# Designing a nanobody against a YceI-like protein

The target is a lipid/polyisoprenoid-binding YceI-like domain-containing protein from Bacteroidota.

Target sequence: MMIGQLIEKEQIPQFKFIAAPEDKSATFKEKLEGALRLGNEFKAKTEISFQTDSGPKRIETTVWSLTDKYLQIKSGVLIPLKSILEIEY

Starting nanobody, numbered sequentially: QVQLQESGGGLVQAGGSLRLSCAASGRTSRLDLMGWYRQAPGKEREFVATILWQGITNYADSVKGRFTISRDNAKNTVYLQMNSLKPEDTAVYYCAAVDINSEYVPGYNDDGYDYWGQGTQVTVSS

Co-folded model of the target and the binder:
Amino acid sequence: MMIGQLIEKEQIPQFKFIAAPEDKSATFKEKLEGALRLGNEFKAKTEISFQTDSGPKRIETTVWSLTDKYLQIKSGVLIPLKSILEIEY
Amino acid sequence: QVQLQESGGGLVQAGGSLRLSCAASGRTSRLDLMGWYRQAPGKEREFVATILWQGITNYADSVKGRFTISRDNAKNTVYLQMNSLKPEDTAVYYCAAVDINSEYVPGYNDDGYDYWGQGTQVTVSS
């Protein structure tokens, strides 16, 4: 079971992102880049948990794109890779 | 040290358009996330739009379909094309940016940006 309170993507602006206790951004970036190249199955259903000023939160959404520092999910929302705790698809 | 300078604000009739510009000058570090925030009198500063170096954009729901953020990386400049303006868009508009080397990770919150502009006033009359 993934850590974090389940929320909807529309609730994300209510919280401030903070860094995860361990920075796994390079690991997440590598895995996500591979999945994005293989097609949209990864984008269809992805569970993402991230650290906020109100504790860990999680969402189920599609991944749209990825940069060195940010994950973009459905509706254009950006999540800093340094804040991500876990990603499952 | 990077300085951000907004321009393009002014008075416009409801339904009109404005294009804001924000030019970065100073040290040559690459700017990664750049964005626009606005603050109306008596309200907290709120997110309008952001754009990453790679061109990936994000918009507040209140401006989607009406505003377009873009950037010219060669000029270190970010733009906000504002169409179908409403009186509710009246605010001081601030440009903000994150240095590529920053340890801060702003998303929607405004307390993780490295640099802020002075602001430009946009007034939309009915």

All structures and changes in binding described here are computational predictions, not measurements.

## Trial 1: L52Q and N109Y

Swapping L52Q in CDR2 and N109Y in CDR3 gives a design that ranks worse than the start. The binder's Leu52 lies against target Tyr70 and Leu78, and its Asn109 against target Lys16. A polar glutamine may suit the first, hydrophobic patch poorly, but no reliable pose emerges, and neither swap can be blamed alone.

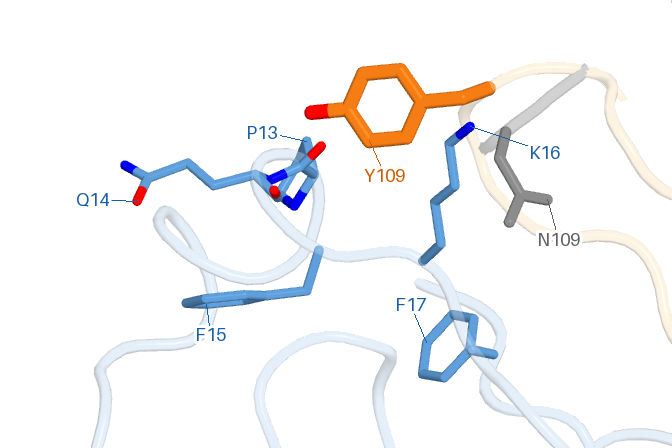
N109Y overlaid on the earlier pose near target Lys16 and Phe17, with the old side chain gray, the new one orange and target residues blue. Throughout, dashed lines are the polar contacts of just the one model drawn; the description keeps to bonds found in a majority of the models.

## Trial 2: N58L and Y108W

The pair N58L and Y108W is predicted to be deleterious. Asn58 in CDR2 rests on target Gly76 and Leu78, while Tyr108 in CDR3 covers target Ile12, Pro13 and Val77. Leucine removes a polar amide and tryptophan adds bulk; the variant's placement is too uncertain to show which matters.

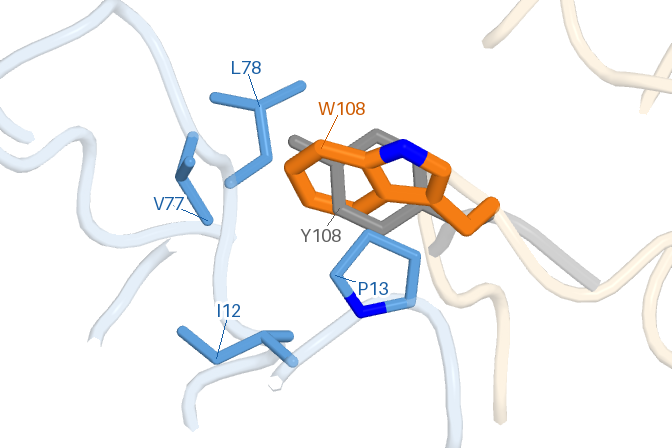
Y108W beside target Ile12, Pro13, Val77 and Leu78.

## Trial 3: L33Y and Q54A

With L33Y and Q54A, the nanobody ranks lower. Leu33 in CDR1 originally meets target Tyr70, and Gln54 in CDR2 meets target Thr67. Tyrosine may crowd the first contact and alanine fall short of the second, although there is no dependable pose to check.

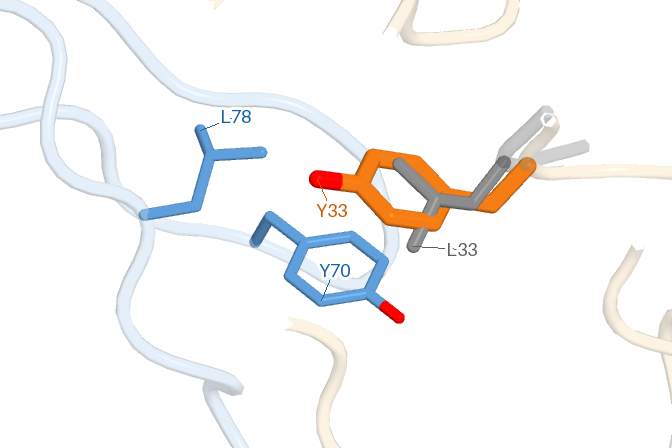
L33Y overlaid on the earlier pose near target Tyr70 and Leu78.

## Trial 4: D32F and L33Y

Combining D32F with L33Y is predicted to impair binding. The binder's Asp32 only grazes target Lys69 and Tyr70. These swaps remove a negative charge near that lysine and put adjacent rings into CDR1. Either could be costly, but the complex cannot be modelled confidently.

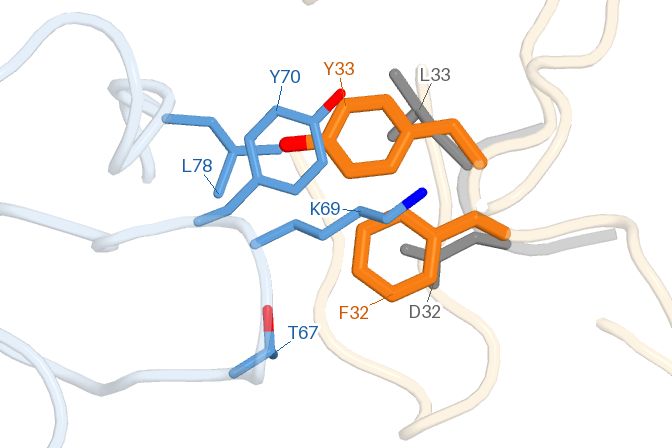
D32F and L33Y overlaid on the earlier pose near target Lys69 and Tyr70.

## Trial 5: T50W and N109I

The variant carrying T50W and N109I is inferior by the score, so the starting sequence remains the working design. Thr50 in CDR2 brushes target Leu78, where tryptophan may not fit, and the new isoleucine replaces a polar group beside target Lys16. No trustworthy pose is available to distinguish these possible costs.

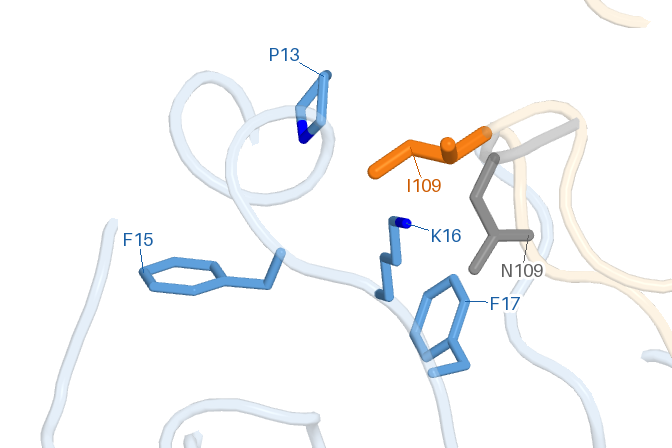
N109I overlaid on the earlier pose near target Phe15, Lys16 and Phe17.

## Trial 6: Y104K

The single CDR3 swap Y104K ranks better and enters the working design. Tyr104 has no steady contact, and its replacement only just reaches target Lys82. Next door, however, the binder's Val105 gains packing against target Phe17, Ile18 and Ala19. The benefit is plausibly indirect, with lysine letting the loop settle onto this hydrophobic stretch.

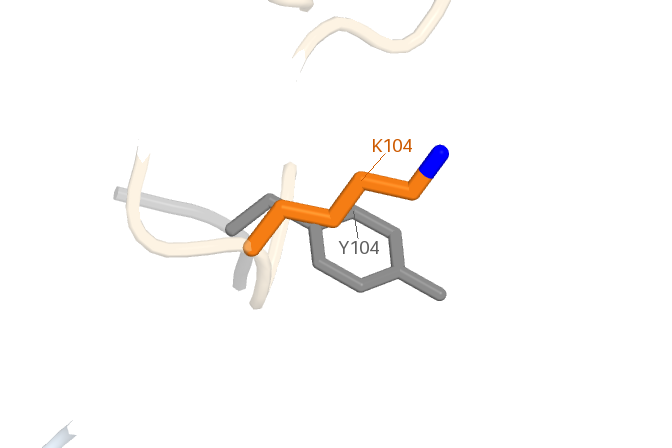
Y104K, with no target residue close enough to be drawn.

## Trial 7: L52Y and V105S

Together, L52Y and V105S rank far worse than the working design. The binder's Val105 nestles among target Phe17, Ile18, Ala19, Pro80 and Lys82, a mostly nonpolar site that small, polar serine probably fills poorly. Tyrosine also enlarges the side chain facing target Tyr70 and Leu78. Both contacts may suffer, though the resulting pose is uncertain.

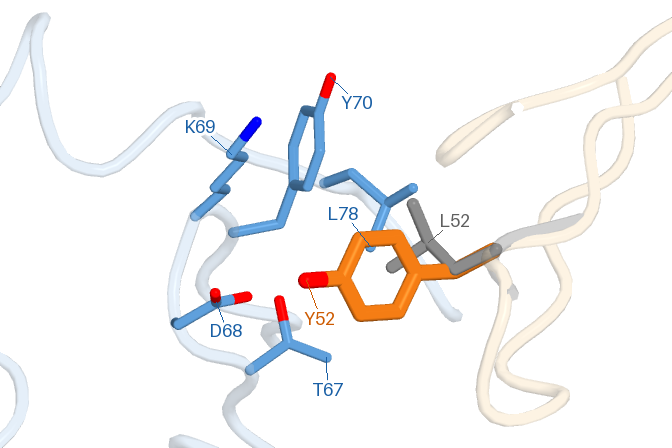
L52Y overlaid on the earlier pose near target Tyr70 and Leu78.

## Trial 8: Q54E and I100K

The combination of Q54E and I100K is predicted to improve binding, and both are kept. The binder's Glu54 retains the packing on target Thr67, and its Lys100 retains a backbone hydrogen bond to target Lys69. Elsewhere, binder Asp32 gains a salt bridge to that lysine, and binder Asp111 adds packing against its salt-bridge partner, target Lys16. Better charge pairing nearby may explain the gain, which cannot be assigned to either swap.

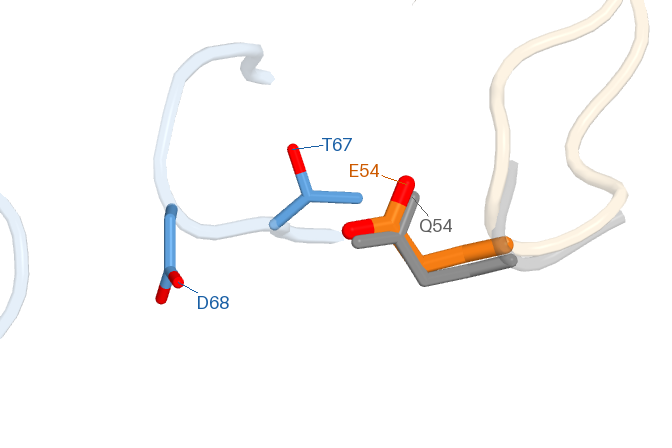
Q54E beside target Thr67 and Asp68.

## Trial 9: G107N

On its own, G107N ranks lower. Gly107 in CDR3 scarcely meets target Phe17, whereas asparagine packs against target Lys16 and Phe17 and hydrogen-bonds to the latter's backbone. Binder Tyr108 also gains a hydrogen bond to the backbone of target Leu78. These added contacts do not explain the result; perhaps the loop needs glycine's conformational freedom.

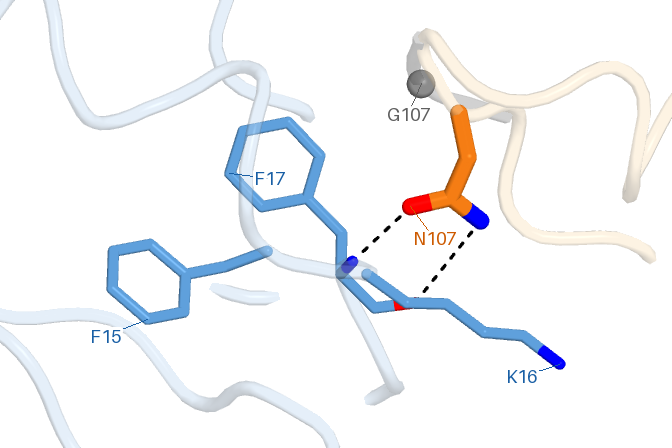
G107N beside target Phe15, Lys16 and Phe17.

## Trial 10: D32E and D111W

Introducing D32E and D111W is predicted to be strongly deleterious. The salt bridges to target Lys69 and Lys16 both disappear as the pose shifts. The binder's longer Glu32 lies on target Thr67, near the like charge of Asp68, while its Trp111 merely skims target Leu78. Binder Leu33 also leaves target Tyr70, and framework Lys64 loses its hydrogen bond to target Ser75.

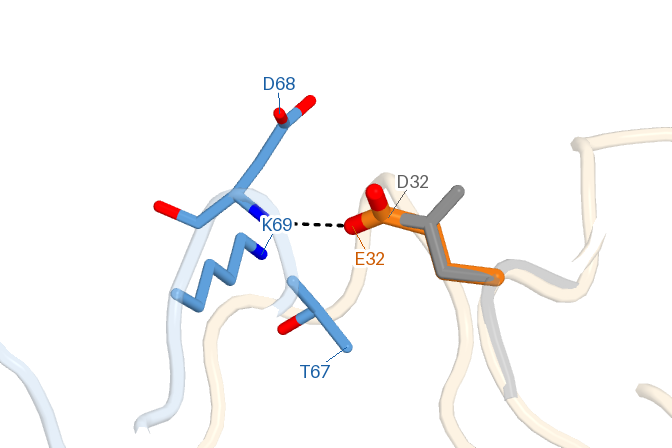
D32E near target Thr67, Asp68 and Lys69, with the old binder overlaid on the new pose.

## Trial 11: L52F

L52F alone ranks far lower. Leucine's fit against target Tyr70 and Leu78 gives way to a complex with no well-defined pose. Since phenylalanine is also hydrophobic, this site appears to select for size and shape too.

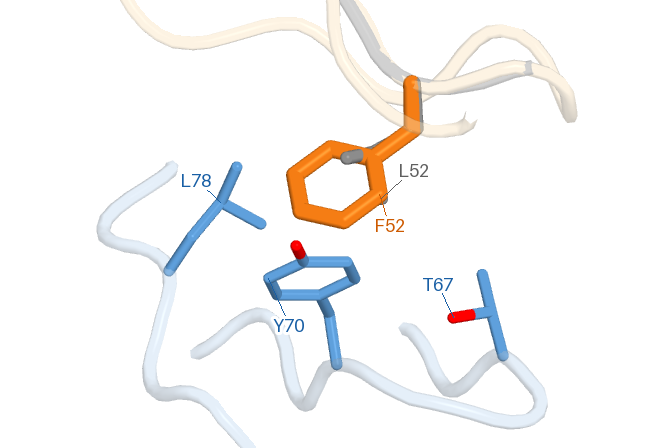
L52F overlaid on the earlier pose near target Thr67, Tyr70 and Leu78.

## Trial 12: L33F and D111S

Pairing L33F with D111S ranks worse. The nanobody docks differently, with its Phe33 on target Thr67, Gln72 and Leu78 instead of Tyr70. Its neutral Ser111 cannot keep the salt bridge to target Lys16, a loss that may contribute to the move.

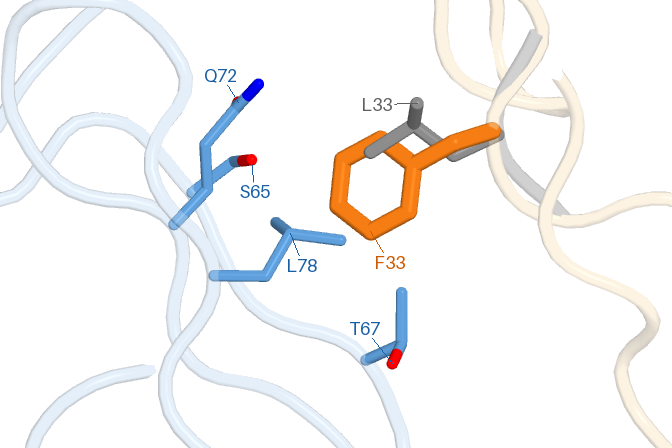
L33F near target Thr67, Gln72 and Leu78, with the old binder overlaid on the new pose.

## Trial 13: L31F and V105I

The variant with L31F and V105I is superior by the score and becomes the working design. Position 31 in CDR1 makes no steady contact before or after. The binder's Ile105 keeps valine's packing on target Phe17, Ile18, Ala19 and Pro80, though not Lys82. Its extra carbon may fill this patch better, but an indirect contribution from Phe31 remains possible.

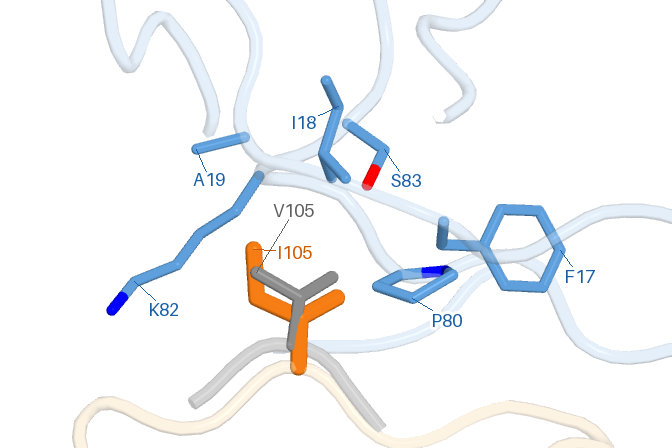
V105I beside target Phe17, Ile18, Ala19 and Pro80.

## Trial 14: L52W and I105L

Applying L52W and I105L is predicted to impair binding severely. In a shifted pose, binder Trp52 trades target Tyr70 and Leu78 for Ser65, Leu66, Thr67 and Gln72, and binder Leu105 misses target Ala19. The nanobody's Phe47 gains packing, but its Asp32 and Leu33 lose their partners. Tryptophan's bulk is a likely cause, although it is not tested alone.

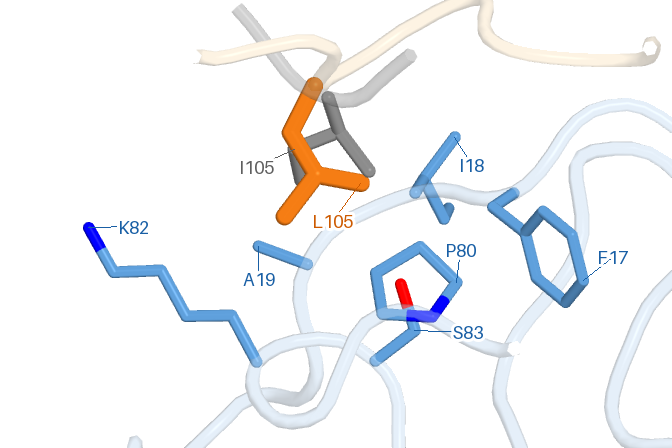
I105L beside target Phe17, Ile18, Ala19 and Pro80.

## Trial 15: L52K

With L52K, the design ranks far worse. The nanobody adopts another pose, in which the lysine lies against target Ser65 and hydrogen-bonds to the backbone of Leu66. A charged group is probably unwelcome on the target's Tyr70 and Leu78, where leucine sits.

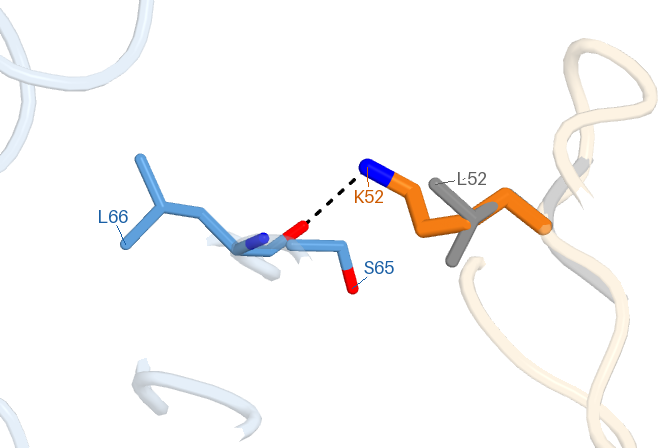
L52K near target Ser65 and Leu66, with the old binder overlaid on the new pose.

## Trial 16: S102D and D111G

The CDR3 swaps S102D and D111G together rank far lower. The binder's Ser102 lightly contacts target Lys82; in the new, different pose, Asp102 makes a backbone hydrogen bond to target Lys69. Gly111 gives up the salt bridge to target Lys16, and an acid elsewhere in the loop apparently does not compensate.

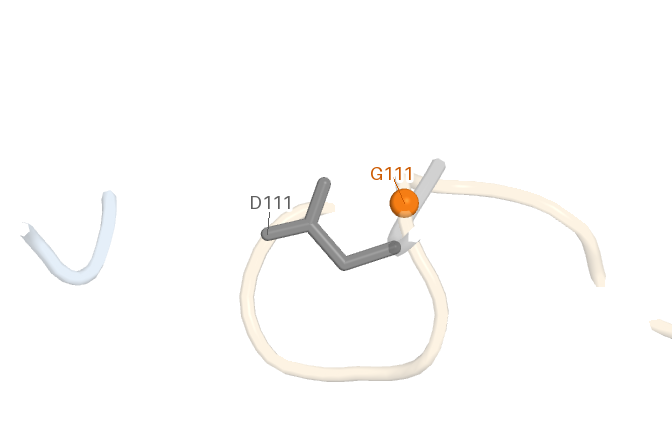
D111G, with the old binder overlaid on the new pose and no target residue close enough to be drawn.

## Trial 17: Y108R

Y108R is predicted to be highly deleterious. The binder's tyrosine rests on target Ile12 and Pro13, whereas arginine only brushes the stretch from Pro13 to Lys16. The pose shifts, separating binder Asp32 and Leu33 from target Lys69 and Tyr70. The ring may therefore help orient the whole nanobody.

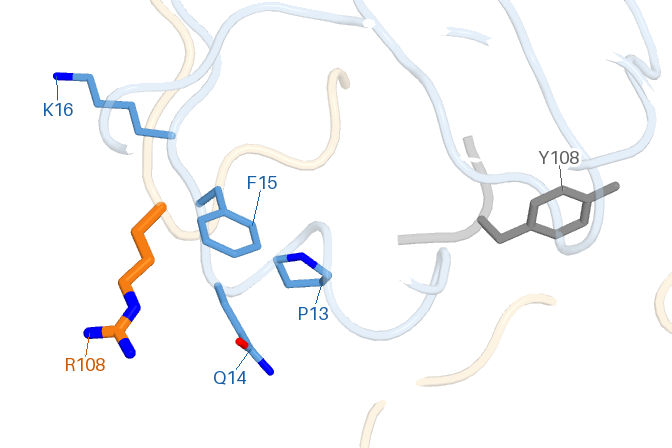
Y108R near target Pro13 through Lys16, with the old binder overlaid on the new pose.

## The final design and what the target favors

The best design is that of trial 13, which carries L31F, Q54E, I100K, Y104K and V105I. It ranks far better than the start, and its interface is predicted with confidence.

Final sequence: QVQLQESGGGLVQAGGSLRLSCAASGRTSRFDLMGWYRQAPGKEREFVATILWEGITNYADSVKGRFTISRDNAKNTVYLQMNSLKPEDTAVYYCAAVDKNSEKIPGYNDDGYDYWGQGTQVTVSS

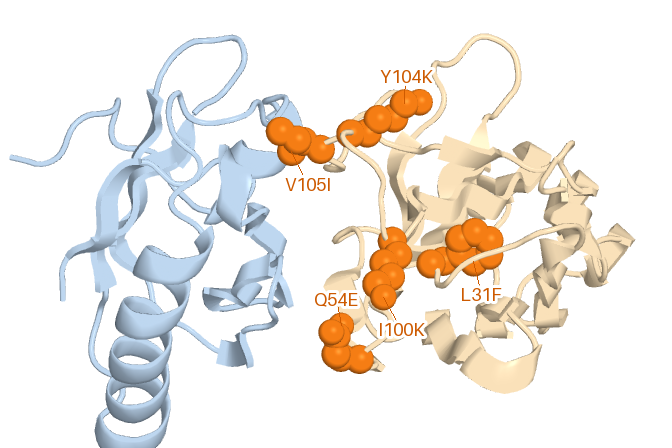
The final complex, with the target pale blue, the binder pale orange and side chains that differ from the start as orange spheres.

The predictions favor closely fitted packing: binder Leu52 on target Tyr70 and Leu78, binder Leu33 on Tyr70, and binder Tyr108 on target Ile12 and Pro13. At binder position 105 they favor a β-branched hydrophobic residue, isoleucine in the best design, against target Phe17, Ile18, Ala19 and Pro80, with lysine at 104 and glycine at 107 in the same loop.

They also favor keeping binder Asp32 and Asp111 paired with target Lys69 and Lys16, although these aspartates are only ever changed alongside other residues. Hydrogen bonds involving binder Thr57, Lys64 and Lys100 add to the modelled interface.

The changes to avoid, by these predictions, are aromatic or polar replacements at binder position 52, arginine at 108, asparagine at 107 and, less certainly, rings at 33 or loss of the acid at 111.